Biochemist: The target is a GNAT family acetyltransferase from Georgenia: MTSESSTRAPGRPVRLIEGQAASERAARALAAYFAELDQRFEGGFEQDLLERVPPEEVTPPHGDFLLVTELGTGKVLGCGGVRVLDEGTVELRRMWLVPDVRGQGLGRFLLRALENRARALGGRRVVLSLNRALTEARALYESAGYEPVDAFEENPYVDLFLGKEL

The starting nanobody is: EVQLAESGGGLVEPGGSLRLSCAASGRVAAIIRTGWGRQAPGKQRELVATINILGGINYVDSVKGRFTISRDNAKNTVYLQMNSLKPEDTAVYYCNARHLVSAYYIGDSWGQGTQVTVSS

Here is the predicted structure of the unmutated complex.
Amino acid sequence: MTSESSTRAPGRPVRLIEGQAASERAARALAAYFAELDQRFEGGFEQDLLERVPPEEVTPPHGDFLLVTELGTGKVLGCGGVRVLDEGTVELRRMWLVPDVRGQGLGRFLLRALENRARALGGRRVVLSLNRALTEARALYESAGYEPVDAFEENPYVDLFLGKEL
Amino acid sequence: EVQLAESGGGLVEPGGSLRLSCAASGRVAAIIRTGWGRQAPGKQRELVATINILGGINYVDSVKGRFTISRDNAKNTVYLQMNSLKPEDTAVYYCNARHLVSAYYIGDSWGQGTQVTVSS
């Protein structure tokens, strides 16, 4: 018997929920994500520097938005989204975990779920931009095989662009 | 849709104090940040104090040390305690909420405003 696989959730029973771009639970998770960004940048972040994404870009077949919830309680533990940029390329966006559950393997679990959704949307490559305030996420992406790529947007809040062939 | 109702404005002498309240209702789960802006006659509206849902607070320099923003989560209410008021603080004060409109679109809602007049 071998148990060297690191693909499992960290022993906390969780559920993935798809198609959540418009749900109230997703709105709360996204509000926390943006509040964290606001808190980490001096003076907050300015609205006119945020990329505006029409709602249809984050619903199938153009994208999706996922929640991770705790079984039993239904508590939202995290979220993340994908959107199709062009043929074969999918952007990962808005990946966020509540602070209480970070460092427990749930990030890798969510990342793999988002990559699977990217494949289902026709993706052969995933790209993402990494906000300078999200240092913990960088280690996760690098350990999952993401590597630096050329910038695909202009954004003063982004330190690094990463990509991975699926 | 987020609705905001302010109260607490009035007339005070220089050096006086006022406390503004802003009760939020509607889709409050979508709120990212709440705050206070003010608009003096002939001037642009400026945000002077903000508090986000994670507790991060910001002030503009002109009010630091005199104004204190706080939040009562149980009541969905944000307060602005204004001390050591100066004639320059005379303005209509508006409650502001930055909130999600959709998964990726952020908007602002503003209240109706409450007048603060600092005059001898």

Structural biologist: Every structure and binding effect here is computed rather than measured.

Biochemist: Numbering each chain sequentially, binder Tyr105 in CDR3 rests against target Arg52. True or false: Tyr105 to Trp costs some binding.

Structural biologist: False; predicted binding is retained. Trp only grazes Arg52, and binder Ala103 loses contact with target Ala21. With no advantage, Tyr stays.

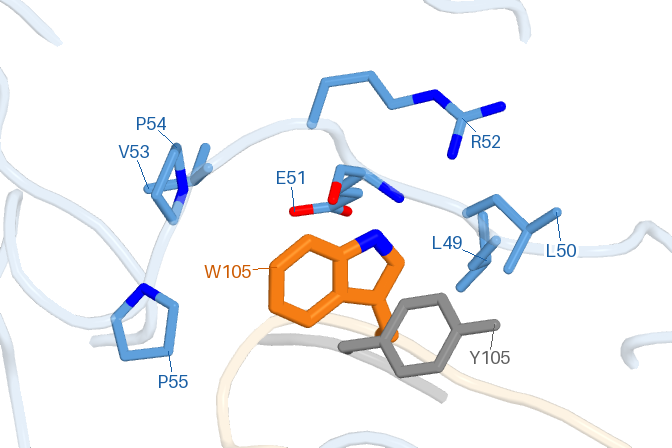
Tyr105 to Trp near target Arg52, with the old side chain gray, the new one orange and target residues blue. Here and below, any dashes link polar atoms that lie close in one sampled model; the description keeps to bonds found in a majority of the models.

Biochemist: In CDR1, Ile31 brushes target Ala31, and Arg33 forms a salt bridge with target Asp38. Does Ile31 to Arg with Arg33 to Glu sacrifice strength?

Structural biologist: Yes, predicted strength falls sharply, and no reliable binding arrangement emerges. Glu probably repels Asp38, though Arg31 may contribute.

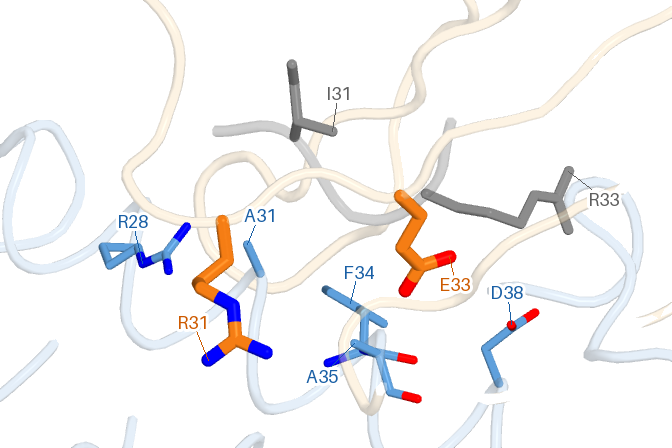
Arg33 to Glu and Ile31 to Arg, overlaid on the earlier pose, near target Ala31 and Asp38.

Biochemist: Gly107 in CDR3 skims target Gln47. Estimate whether Gly107 to Ala improves, impairs or maintains binding.

Structural biologist: It is predicted to maintain it. The added methyl finds no lasting partner, although binder Tyr105 picks up target Glu51. Gly stays.

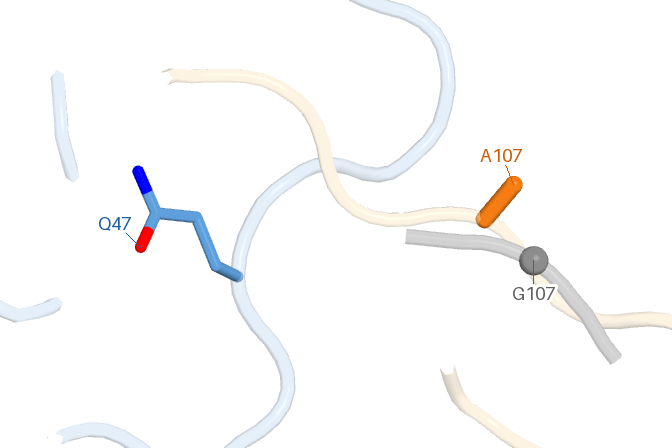
Gly107 to Ala beside target Gln47.

Biochemist: Ile106 in CDR3 nestles among target Phe34, Phe45, Gln47 and Leu50, its backbone hydrogen-bonding to Gln47. Does Ile106 to Trp leave affinity intact?

Structural biologist: No, predicted affinity drops steeply, and the binder's placement becomes uncertain. This largely hydrophobic niche probably lacks room for an indole.

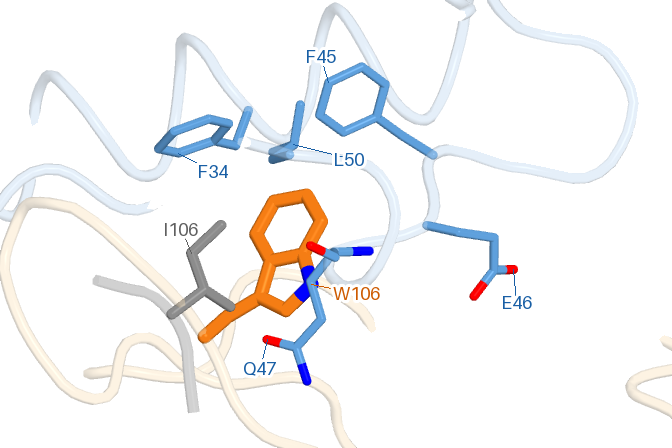
Ile106 to Trp among target Phe34, Phe45, Gln47 and Leu50.

Biochemist: Ile53 in CDR2 covers target Ala31, Ala32 and Ala35. How would Ile53 to Glu, plus Gly107 to Ile beside target Gln47, change the interaction?

Structural biologist: It would greatly weaken it in the prediction, leaving no convincing complex. Burying a charge against helical alanines is probably costly, but bulk at 107 could also hurt.

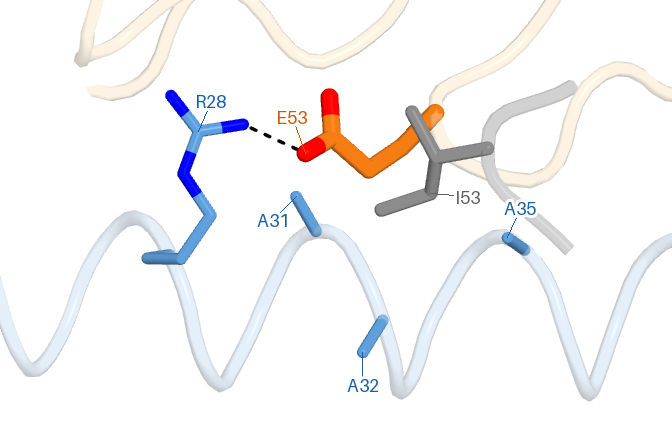
Ile53 to Glu facing target Ala31, Ala32 and Ala35.

Biochemist: In CDR3, Leu100 contacts target Ala27, Leu30, Ala31 and Phe34, while Tyr104 meets target Val53 and Val58. True or false: Leu100 to Arg and Tyr104 to Phe, with Ile31 to Asn beside target Ala31, cost binding.

Structural biologist: True, much of the predicted binding is lost, along with any dependable pose. Arg on a hydrophobic helix face is my main suspect, though the three effects cannot be separated.

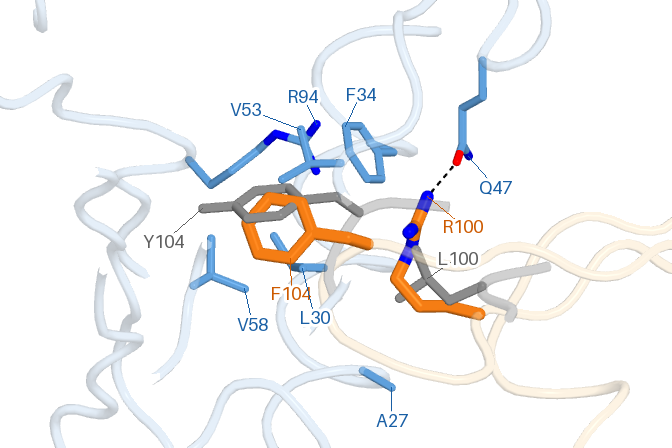
Tyr104 to Phe and Leu100 to Arg near target Leu30, Phe34, Val53 and Val58.

Biochemist: Ser102 in CDR3 just reaches target Pro55. Does Ser102 to Gly, with Tyr104 to Leu at those two target valines, sacrifice strength?

Structural biologist: No, modelled strength is preserved. Gly makes no stable contact, while Leu keeps both valines and adds target Leu30, suggesting that position needs no aromatic ring. The starting sequence remains the working design.

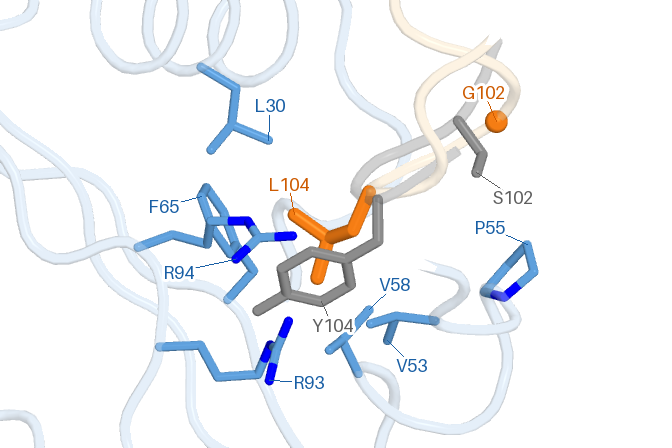
Tyr104 to Leu and Ser102 to Gly near target Leu30, Val53, Pro55 and Val58.

Biochemist: What is your estimate for Ser102 to Asp alone, at that glancing contact with target Pro55?

Structural biologist: Predicted binding improves. Asp forms a salt bridge with target Arg52, apparently outweighing two losses: binder Ala103's contact with target Ala21, and binder Ile106's backbone hydrogen bond to target Gln47. This becomes the working design.

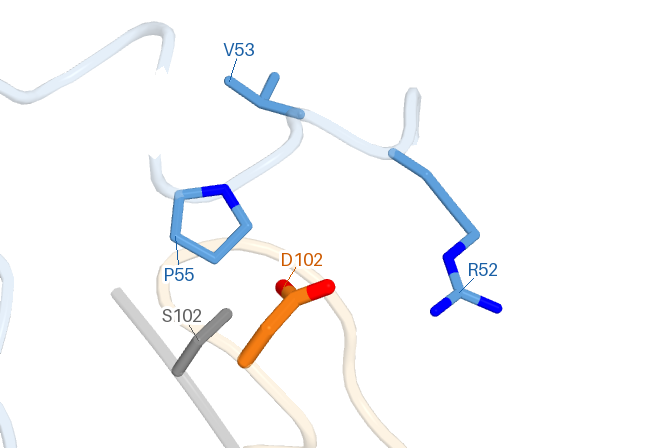
Ser102 to Asp near target Arg52, Val53 and Pro55.

Biochemist: Binder Ile53 covers the three target alanines, Gly56 in CDR2 grazes target Gln39, and Arg98 in CDR3 now pairs with target Asp38. Do Ile53 to Val, Gly56 to Ala and Arg98 to Lys leave affinity intact?

Structural biologist: Predicted affinity actually increases. Val touches the alanines more lightly, Ala56 settles against Gln39, and Lys keeps the salt bridge. The new methyl contact may help, but no swap is isolated. All three carry forward.

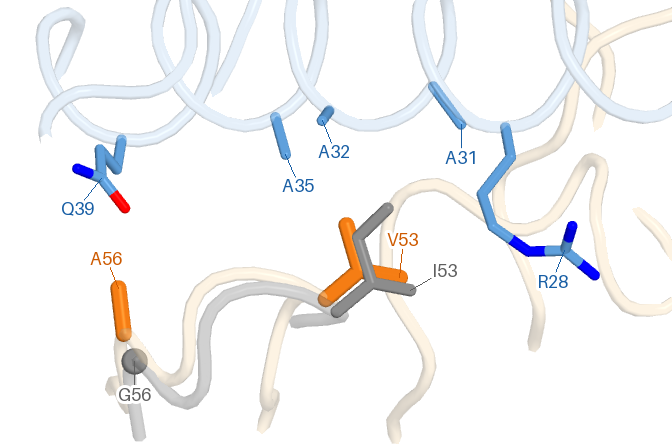
Ile53 to Val and Gly56 to Ala along target Ala31, Ala32, Ala35 and Gln39.

Biochemist: Asn52 in CDR2 touches target Ala35 and hydrogen-bonds to target Gln39. How would Asn52 to Ser change the interaction, together with Lys98 to Val at target Asp38 and Tyr105 to Trp at target Arg52?

Structural biologist: It would weaken the modelled interaction severely. Ser loses the hydrogen bond and Val the salt bridge, although Trp holds Arg52 and binder Leu54 gains target Ala32. Since Trp alone is neutral in the starting design, the lost polar contacts are the likelier cause.

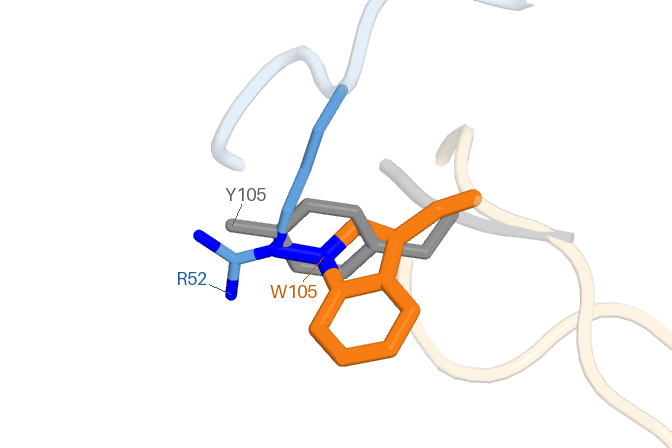
Tyr105 to Trp beside target Arg52.

Biochemist: Binder Arg33 pairs with target Asp38, and Leu54 in CDR2 lies against target Ala35 and Glu36. True or false: Arg33 to Pro with Leu54 to Phe costs binding.

Structural biologist: True, the predicted loss is large, with no trustworthy placement. Pro removes the positive charge and may distort the backbone; Phe's share is unclear.

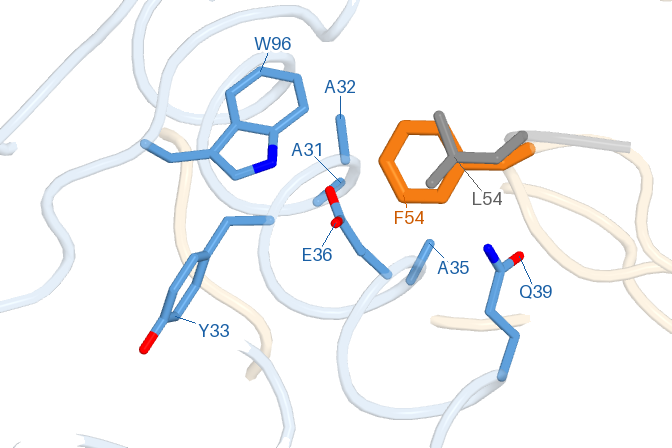
Leu54 to Phe, overlaid on the earlier pose, near target Ala35, Glu36 and Gln39.

Biochemist: Ile32 in CDR1 contacts target Ala31, Phe34 and Ala35. Does Ile32 to Thr sacrifice strength when joined by Leu54 to Glu at target Ala35 and Glu36, and Leu100 to Gly at target Ala27, Leu30 and Phe34?

Structural biologist: Yes, computed strength plunges, and the complex is poorly defined. The swaps probably strip hydrophobic cover from the helix, and Glu54 may repel target Glu36.

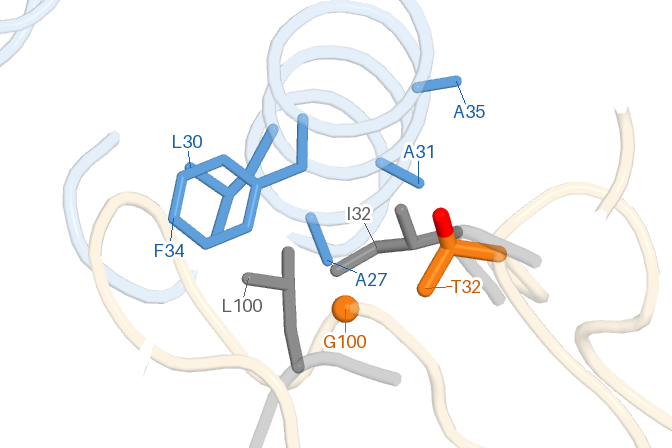
Ile32 to Thr and Leu100 to Gly against target Leu30, Ala31, Phe34 and Ala35.

Biochemist: Ala103 in CDR3 hardly reaches target Ala21, and Tyr105 still leans on target Arg52. Estimate the effect of Ala103 to Phe with Tyr105 to Trp.

Structural biologist: Binding is predicted to improve. Phe reaches target Ala21, Leu30, Pro55, Val58 and Phe65, while Trp has no consistent partner. Binder Asp102 also regains its bridge to Arg52, which is missing just before these swaps. Filling that hydrophobic pocket plausibly explains the gain, though Phe never appears alone. Both swaps join the working design.

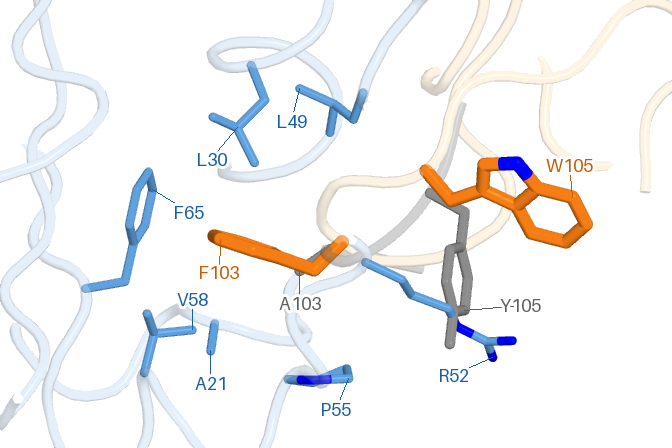
Ala103 to Phe and Tyr105 to Trp near target Leu30, Arg52, Val58 and Phe65.

Biochemist: Binder Phe103 occupies that pocket, while Lys98 bonds to target Asp38 and the backbone of target Phe45. Do Lys98 to Arg and Phe103 to Thr leave affinity intact?

Structural biologist: No, predicted affinity drops. Arg keeps both bonds and adds target Gln47, but Thr only hydrogen-bonds to target Ala21's backbone. Losing the ring probably matters most, even though binder Tyr104 now reaches target Leu30 and Phe65.

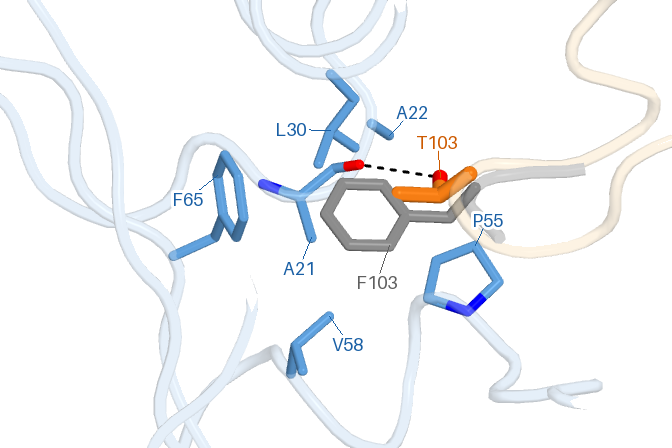
Phe103 to Thr among target Ala21, Leu30, Pro55, Val58 and Phe65.

Biochemist: Binder Ile32 sits on target Ala31, Phe34 and Ala35, Asn52 engages target Ala35 and Gln39, and Gly107 now lacks a regular partner. How would Ile32 to Thr, Asn52 to Lys and Gly107 to Ser change the interaction?

Structural biologist: They would weaken it greatly in the prediction, with no clear pose. Thr offers less hydrophobic surface, and Lys may be too long for Asn's place, but the cause stays unresolved.

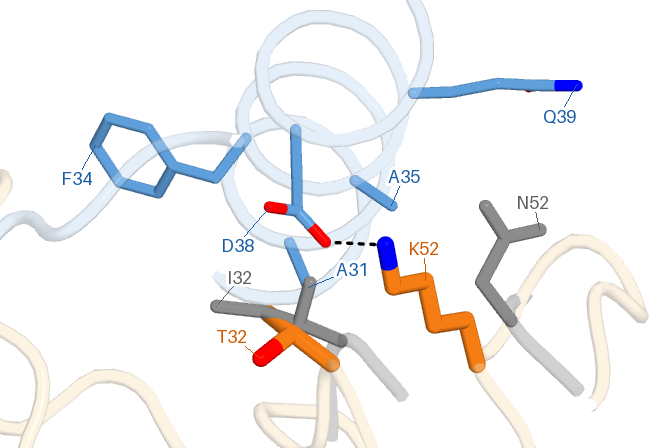
Ile32 to Thr and Asn52 to Lys near target Phe34, Ala35 and Gln39.

Biochemist: True or false: Gly107 to Lys, at that unengaged binder position, costs binding.

Structural biologist: False; expected binding is retained. Lys merely brushes target Gln47, probably too lightly to matter, so Gly stays.

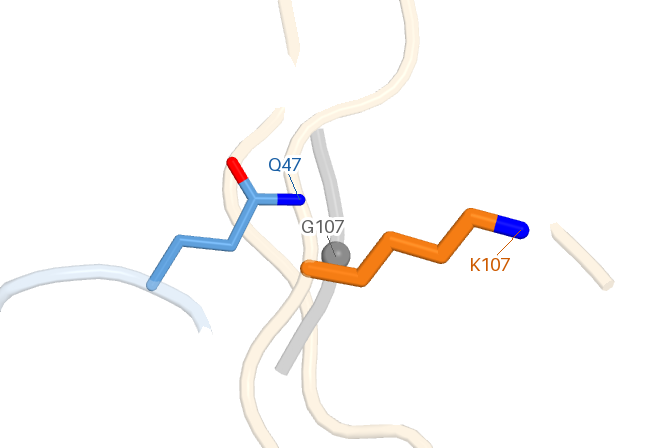
Gly107 to Lys beside target Gln47.

Biochemist: Which variant is best overall?

Structural biologist: The working design with Val53, Ala56, Lys98, Asp102, Phe103 and Trp105. Its predicted binding is far better than the start's, with moderate confidence in the interface: EVQLAESGGGLVEPGGSLRLSCAASGRVAAIIRTGWGRQAPGKQRELVATINVLGAINYVDSVKGRFTISRDNAKNTVYLQMNSLKPEDTAVYYCNAKHLVDFYWIGDSWGQGTQVTVSS

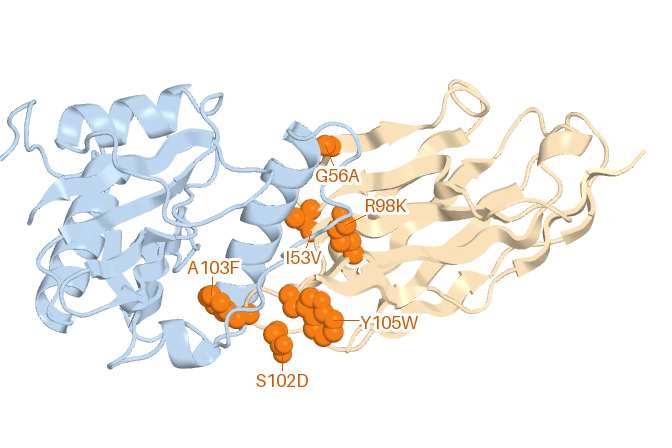
The final complex, with the target pale blue, the binder pale orange and changed side chains as orange spheres.

Biochemist: So what does this target want from a binder?

Structural biologist: The predictions favor aliphatic side chains at binder positions 32, 53, 54 and 100 along the target's alanine-rich helix, and Ile106 against target Phe34 and Phe45. They favor a large hydrophobe at 103 for the pocket around target Leu30 and Phe65, with Tyr or Leu at 104. Around that core, they favor positive charges at 33 and 98 for target Asp38, Asp102 for target Arg52, and Asn52 and Ala56 beside target Gln39.

Binder positions 105 and 107 tolerate the single swaps tried without gaining from them. The predictions argue against Trp at 106 and, less directly because those swaps come in groups, against charging or stripping the hydrophobic contacts or removing either partner of target Asp38.